# A nanobody interface with a Streptomyces YbjN domain-containing protein

The starting design is a 116-residue nanobody (VHH) that sits across the strands and adjoining loops of its target, a YbjN domain-containing protein from Streptomyces. All structures and binding outcomes here are computed predictions, and none comes from an assay.

Target sequence: MAETAPRPPASAELEAALRSLDVADPAPRERWEGDAWVADWDGDVRGHDVYVLVMGARNHPGSARLMLDEFTFEDVRTEDVAELVRKAFTGDARVTRRRALLSRQLVLDVRAGSHTYSASVSGDSVDDLSTWARPLATP

Starting design: QLQLVESGGGLVQAGGSLRLSCTASGSASVMGWFRQGPGKEREFVAVIMVRFGNTYYVDSVKGRFTISRDNAKNTLYLQMNSLKSEDTAVYYCAAIPKRGDPGWYWGKGTRVTVSS

In silico complex, binder last:
């Protein structure tokens, strides 16, 4: 196969995390669209059906947007992607409830590198979360 | 092969609204909209993760554009409100298929012209 196309660095980070999680077929699907790139992966992680999307720009290789199922992390440093993904799927992360005005949110917090990354979803029912995220909720 | 057919483009006055539609012939993991203005490269506008419904928008359209999906009709929508002349572009429906080769599949585009 042709391997000369440049690989998005954050996609390589995602693959590294998936390999460390011992998943089947850990390589993401990668595509460039002008300055933008996207990579995605779906499969089983430790018994959970998971979809991951990571997006970025060729001219800003130091950061990416990362979606782990319903959770969107909008500005993740590339060097933190692997640790973030691994911690989310190995339980080294927290889901807490937040209240804002008339809405309720569940917030996934993951510490990677020197940063804490947060992603919010609407609602406050842990049972509505993806199965890998439910155990992360503080009792 | 995933096929995408857009509709809903046209001429609209600044400040107006328009809704684009895109019907897909198969399953997608991600659907979205890109646009290409005169003399510009194709740029990202909005995406939706089909399974979970979470979305992301480029900053220039946040609060004005809403991406949504009708699962029963396998149809993606882009509601565009408070349109500006800089929104003038050909809008492309895009999708990452659920299975098969990776990457974006594209429709032929639908033209949106915002007059002031």
């Amino acid at each position: 196969m042709a391997e000369t196309a440049p690989r998005p660095p954050a996609s390589a980070e995602l693959e590294a995390a998936l390999r460390s999680l011992d998943v089947a077929d850990p390589a993401p699907r990668e595509r460039w669209e002008g300055d933008a790139w996207v990579a995605d992966w779906d499969g089983d992680v430790r018994g959970h059906d998971v979809y991951v999307l990571v997006m970025g720009a060729r001219n800003h290789p130091g950061s990416a947007r990362l979606m782990l199922d319903e959770f969107t992390f909008e500005d993740v440093r590339t060097e933190d992607v692997a640790e973030l993904v691994r911690k989310a799927f190995t339980g080294d992360a927290r889901v807490t409830r937040r209240r804002a005005l008339l809405s309720r949110q569940l917030v996934l917090d993951v510490r990677a590198g020197s940063h804490t990354y947060s992603a919010s979803v609407s609602g406050d029912s842990v049972d509505d979360l993806s199965t890998w995220a439910r155990p992360l909720a503080t009792p | 092969q995933l096929q995408l057919v857009e509709s809903g483009g046209g001429l609209v006055q600044a400040g107006g609204s328009l809704r684009l539609s895109c019907t897909a012939s198969g399953s997608a993991s991600v659907m979205g909209w890109f646009r290409q203005g005169p003399g510009k490269e194709r740029e990202f506008v909005a995406v939706i993760m089909v399974r979970f419904g979470n979305t992301y928008y480029v900053d220039s359209v946040k609060g004005r554009f809403t991406i949504s999906r009708d699962n029963a009709k396998n149809t993606l929508y882009l509601q565009m409100n408070s349109l500006k002349s800089e929104d003038t572009a050909v809008y492309y429906c895009a999708a990452i298929p659920k299975r098969g080769d990776p990457g974006w599949y594209w429709g032929k585009g639908t033209r949106v012209t915002v007059s002031s």

Numbering runs sequentially along each chain, without an antibody scheme. Binder Ser29, Val30 and Met49 gather around target Tyr51, with the latter two also reaching Leu53. Binder Phe52 and Asn54 lie against the target's Asp69–Glu70 loop, while binder Arg51 and Lys62 form salt bridges with Asp49 and Glu74. Each mutant is built on and compared with the template, meaning the best design so far.

## The strands and the acidic loop

The first mutant combines Ser29Thr and Gly103Tyr. Ser29 rests on target Tyr51, and Gly103 grazes target Arg31. In a word, predicted binding is worse, and by a wide margin. No reliable pose emerges. Both mutations add bulk, but their effects cannot be separated.

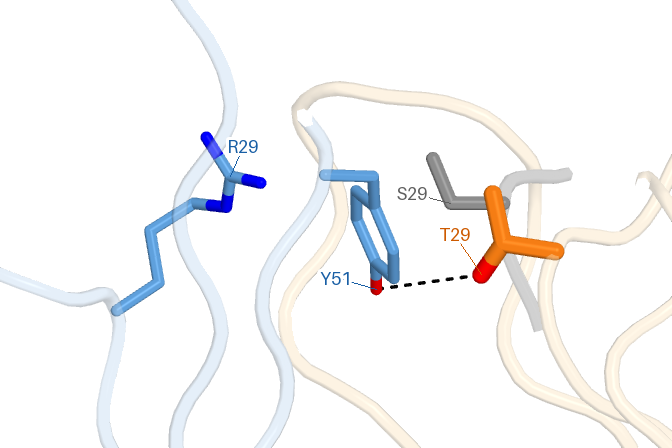
Ser29Thr near target Arg29 and Tyr51, with the old side chain gray, the new one orange and target residues blue. These views use one predicted model apiece and draw its polar contacts as dashes; only those that persist from model to model count as bonds in the text.

Arg51His and Ile96Tyr replace the arginine paired with target Asp49 and the isoleucine lying against target Asp40. With both installed, the nanobody is expected to be a far inferior binder. Its placement becomes uncertain, perhaps through loss of the salt bridge, crowding by the tyrosine, or both.

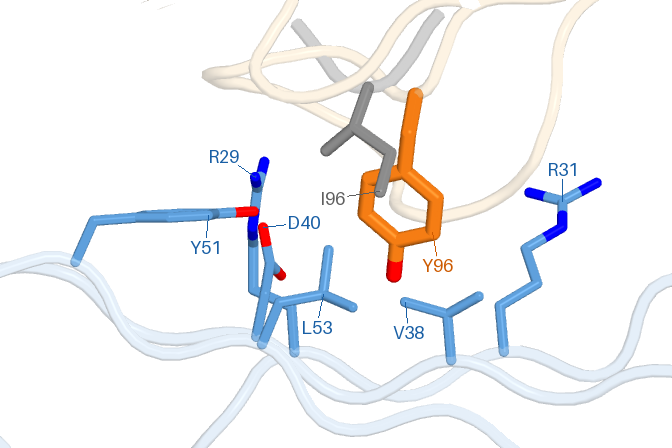
Ile96Tyr with target residues including Val38, Asp40 and Tyr51.

Pro97Glu and Gly103Tyr change residues that only brush target Arg29 and Arg31, respectively. Introduced together, they are a large setback for predicted binding. There is no dependable pose to inspect. Proline and glycine both strongly influence backbone shape, so the binder loop may be rearranged.

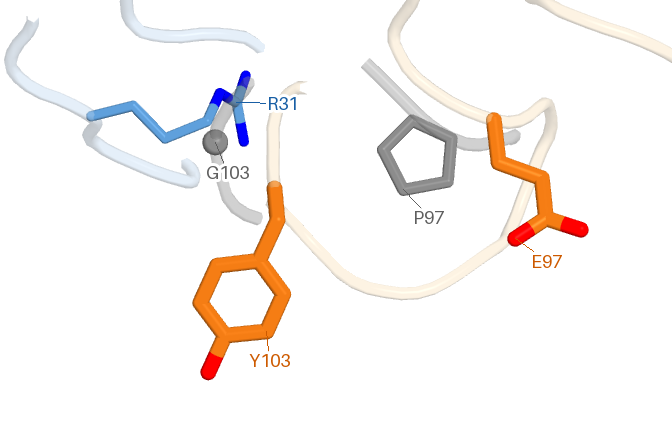
Pro97Glu and Gly103Tyr with target Arg31.

Phe52His alters the ring that lies against target Asp69 and Glu70. Carrying it, the modelled complex appears less stable than the template. Histidine keeps both contacts and hydrogen-bonds to Asp69, and binder Arg42 and Arg51 gain salt bridges to Glu33 and Asp69, while binder Met49 leaves Leu53. The added polar contacts apparently do not make up for a larger, nonpolar ring.

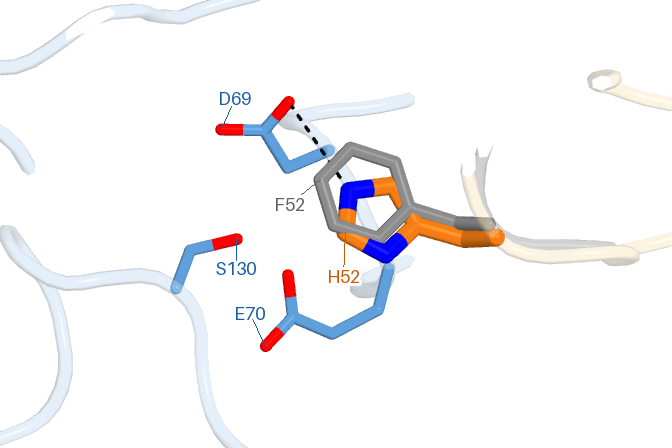
Phe52His beside target Asp69, Glu70 and Ser130.

Phe52Lys puts a positive charge in place of the same ring, next to the same two acidic residues. As long as it is included, the binder is predicted to fall far short of the template. It has no well-defined pose. As with histidine, the result suggests that this site values a broad packing surface over a partner for its charges.

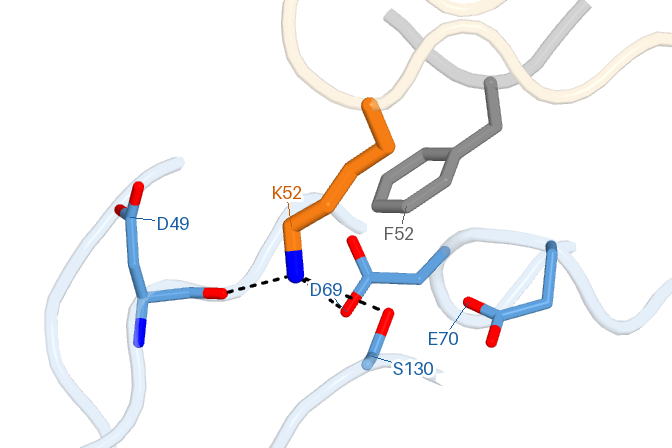
Phe52Lys with target Asp49, Asp69, Glu70 and Ser130.

## Around target Tyr51

Ser29Phe swaps the small side chain touching target Tyr51 for an aromatic one. The prediction, in short, is much worse. Phenylalanine still touches Tyr51 and gains no other partner. The contacts do not explain the drop, though the ring may be too bulky here.

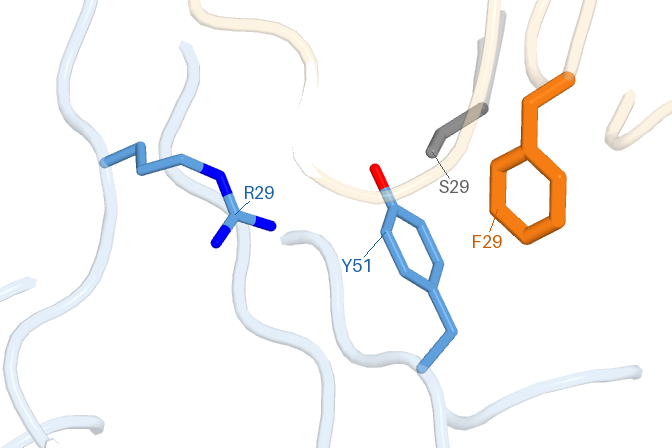
Ser29Phe near target Arg29 and Tyr51.

Ile96Glu and Gly100Tyr change a residue resting on target Asp40 and one that skims target Arg29. With these installed, the design is predicted to be a much poorer binder. It cannot be placed with confidence. Repulsion between Glu96 and Asp40 is plausible, but the lost glycine could also matter.

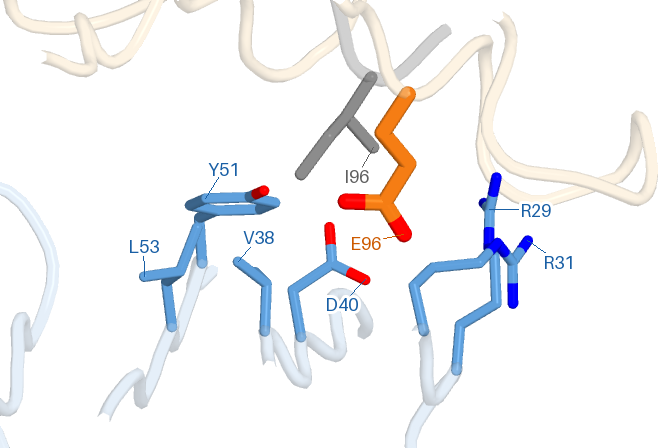
Ile96Glu with target residues including Arg29, Arg31 and Asp40.

Met49Tyr comes with Gly103Glu. Met49 nestles among target Tyr51, Leu53 and Met67, while Gly103 hardly reaches target Arg31. In this binder, the pair is a major setback for computed binding. No convincing pose results. A rigid ring may fit poorly where flexible methionine sits, although that mutation is not tested alone.

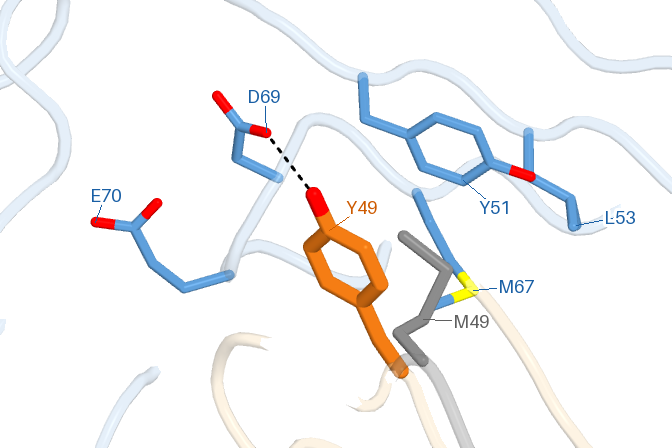
Met49Tyr with target residues including Tyr51, Leu53 and Met67.

Ser29Asn and Met49Asn change two residues that touch target Tyr51, the methionine also meeting Leu53 and Met67. Carrying both, the modelled complex appears more stable, and this mutant becomes the template. Asn29 stays on Tyr51, Asn49 trades the methionine's packing for a hydrogen bond to the target Asp69 backbone, and binder Phe52 gains contact with Ser130. Firmer anchoring of the acidic loop may be the reason, but neither mutation can take sole credit.

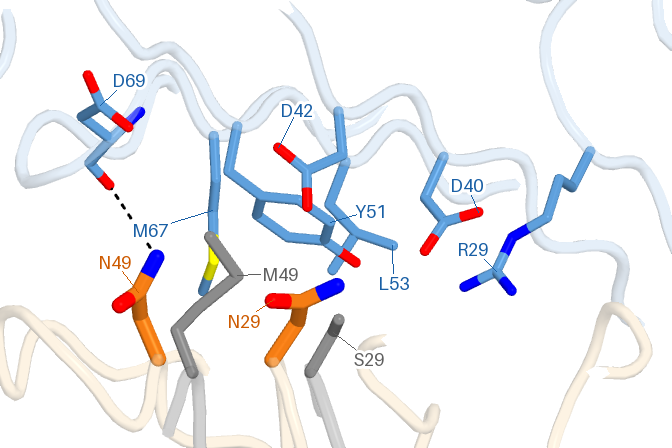
Ser29Asn and Met49Asn with target residues including Asp42, Tyr51, Met67 and Asp69.

## From target Arg65 to Asp42

Asn54Asp and Tyr56Ala come next. Asn54 hydrogen-bonds to target Thr72 and the backbone of Asp69 and Glu70, while Tyr56 hydrogen-bonds to target Arg65 and leans on it and Glu74. As long as both mutations are included, the binder is expected to underperform the template badly. Its pose is unresolved. Aspartate probably suffers from bringing a negative charge, and no side-chain donor, to an acidic loop, and alanine removes the ring as well.

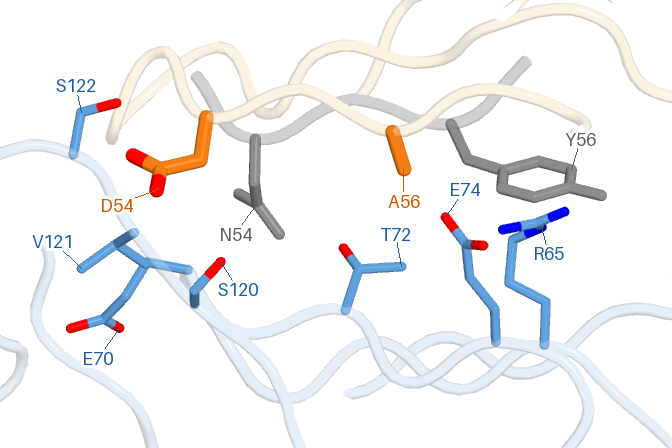
Asn54Asp and Tyr56Ala with target residues including Arg65, Glu70, Thr72 and Glu74.

Val30Ala trims a side chain that touches target Tyr51 and Leu53. Summed up briefly, predicted binding is far better, and the mutation joins the template. Ala30 keeps only Tyr51, and binder Val47 moves from Met55 to Leu53. Binder Phe34 gains Glu33 and binder Arg99 hydrogen-bonds to the Asp25 backbone, while binder Pro102 and Trp104 lose their packing against Arg29 and Glu33. The smaller residue may let the wider interface settle.

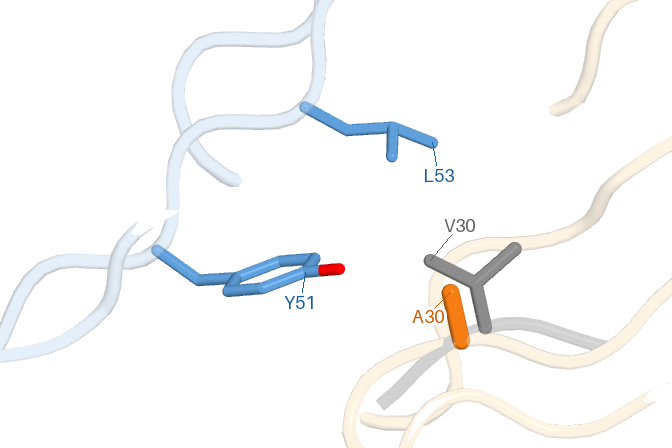
Val30Ala beside target Tyr51 and Leu53.

Asn29Lys replaces an asparagine that now hydrogen-bonds to target Asp42 as well as touching Tyr51. With lysine installed, the nanobody is predicted to be an inferior binder. Lys29 forms salt bridges with target Asp42 and Asp49, but the pose shifts. Binder Phe34 and Phe44 leave Glu33 and Met55 for Arg31, binder Val47 loses Leu53, and binder Glu43 approaches the like-charged Glu33. The salt bridges seem to cost too much elsewhere.

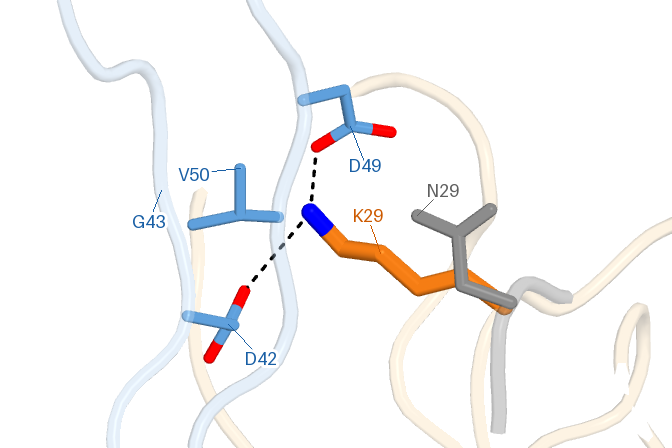
Asn29Lys near target Asp42 and Asp49, with the old binder laid onto the new pose.

## Target Met67 and the region around Arg29

Thr55Val exchanges a hydroxyl for a methyl on a residue in marginal contact with target Met67 and Thr72. Introduced here, it is about neutral for predicted binding and is not carried forward. Valine makes the same faint contacts, suggesting that the hydroxyl contributes little.

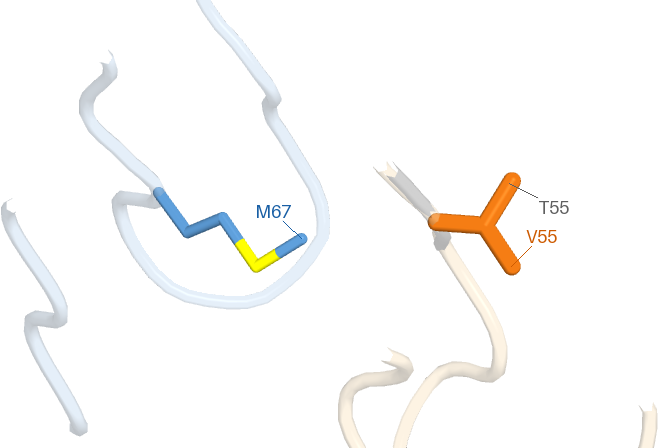
Thr55Val near target Met67.

Asn29Ser is paired with Arg99Gly. Asn29 engages target Asp42 and Tyr51. Arg99 forms a salt bridge with target Asp25, hydrogen-bonds with Asp25 and Asp42, and lies against Arg29 and Trp41. Carrying the pair, the computed complex appears far less stable than the template. Ser29 keeps Tyr51 but loses its hydrogen bond, and Gly99 scarcely meets the target, although binder Ile96 regains Asp40. Losing the arginine's network is the likelier cause, but it is not isolated.

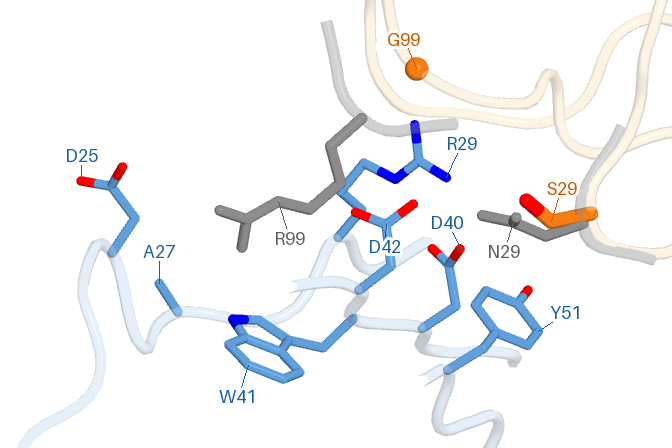
Asn29Ser and Arg99Gly with target residues including Asp25, Arg29, Trp41, Asp42 and Tyr51.

Gly103Tyr, now on its own, replaces a glycine that grazes target Arg29. As long as it is included, the binder is predicted to outbind the template, and the mutation is kept. Tyr103 has no consistent target contact. Elsewhere, the backbones of binder Arg42 and Phe44 gain hydrogen bonds with Asp35, though binder Glu43 comes close to that residue's like charge. The benefit is presumably indirect. The earlier losses involving this mutation may reflect its partner mutations or the different template.

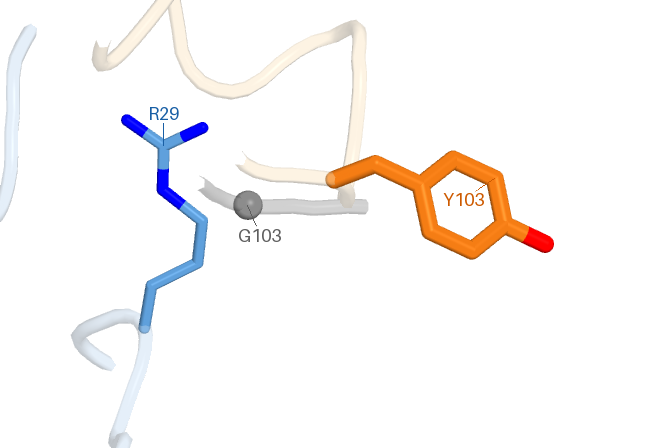
Gly103Tyr with target Arg29.

## The whole interface

The best design carries Ser29Asn, Val30Ala, Met49Asn and Gly103Tyr. It is predicted to bind far better than the start, with a confidently modelled interface.

Final design: QLQLVESGGGLVQAGGSLRLSCTASGSANAMGWFRQGPGKEREFVAVINVRFGNTYYVDSVKGRFTISRDNAKNTLYLQMNSLKSEDTAVYYCAAIPKRGDPYWYWGKGTRVTVSS

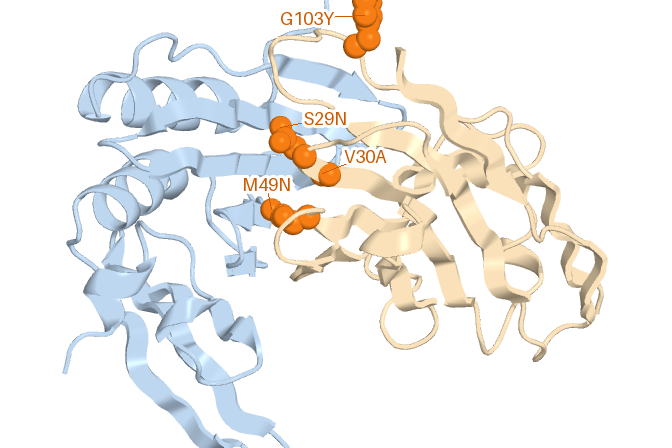
The final complex, with the target pale blue, the binder pale orange and side chains that differ from the start as orange spheres.

The predictions favor compact binder residues around target Tyr51: alanine at 30, and at 29 an asparagine that can also hydrogen-bond to Asp42. At the target's Asp69–Glu70 loop, they favor neutral amides at 49 and 54 that engage the backbone, with phenylalanine at 52. The favored design also keeps Tyr56 against target Arg65 and Arg99 between target Asp25 and Asp42, while tyrosine at 103 helps without a steady contact of its own.

The predictions argue against phenylalanine or lysine at 29 and histidine or lysine at 52. Less certainly, since the evidence comes from paired mutations, they disfavor acidic residues at 54 or 96, tyrosine at 49 or 96, and stripping the side chains from 56 or 99. Although this target surface is acidic, an added salt bridge does not by itself improve predicted binding.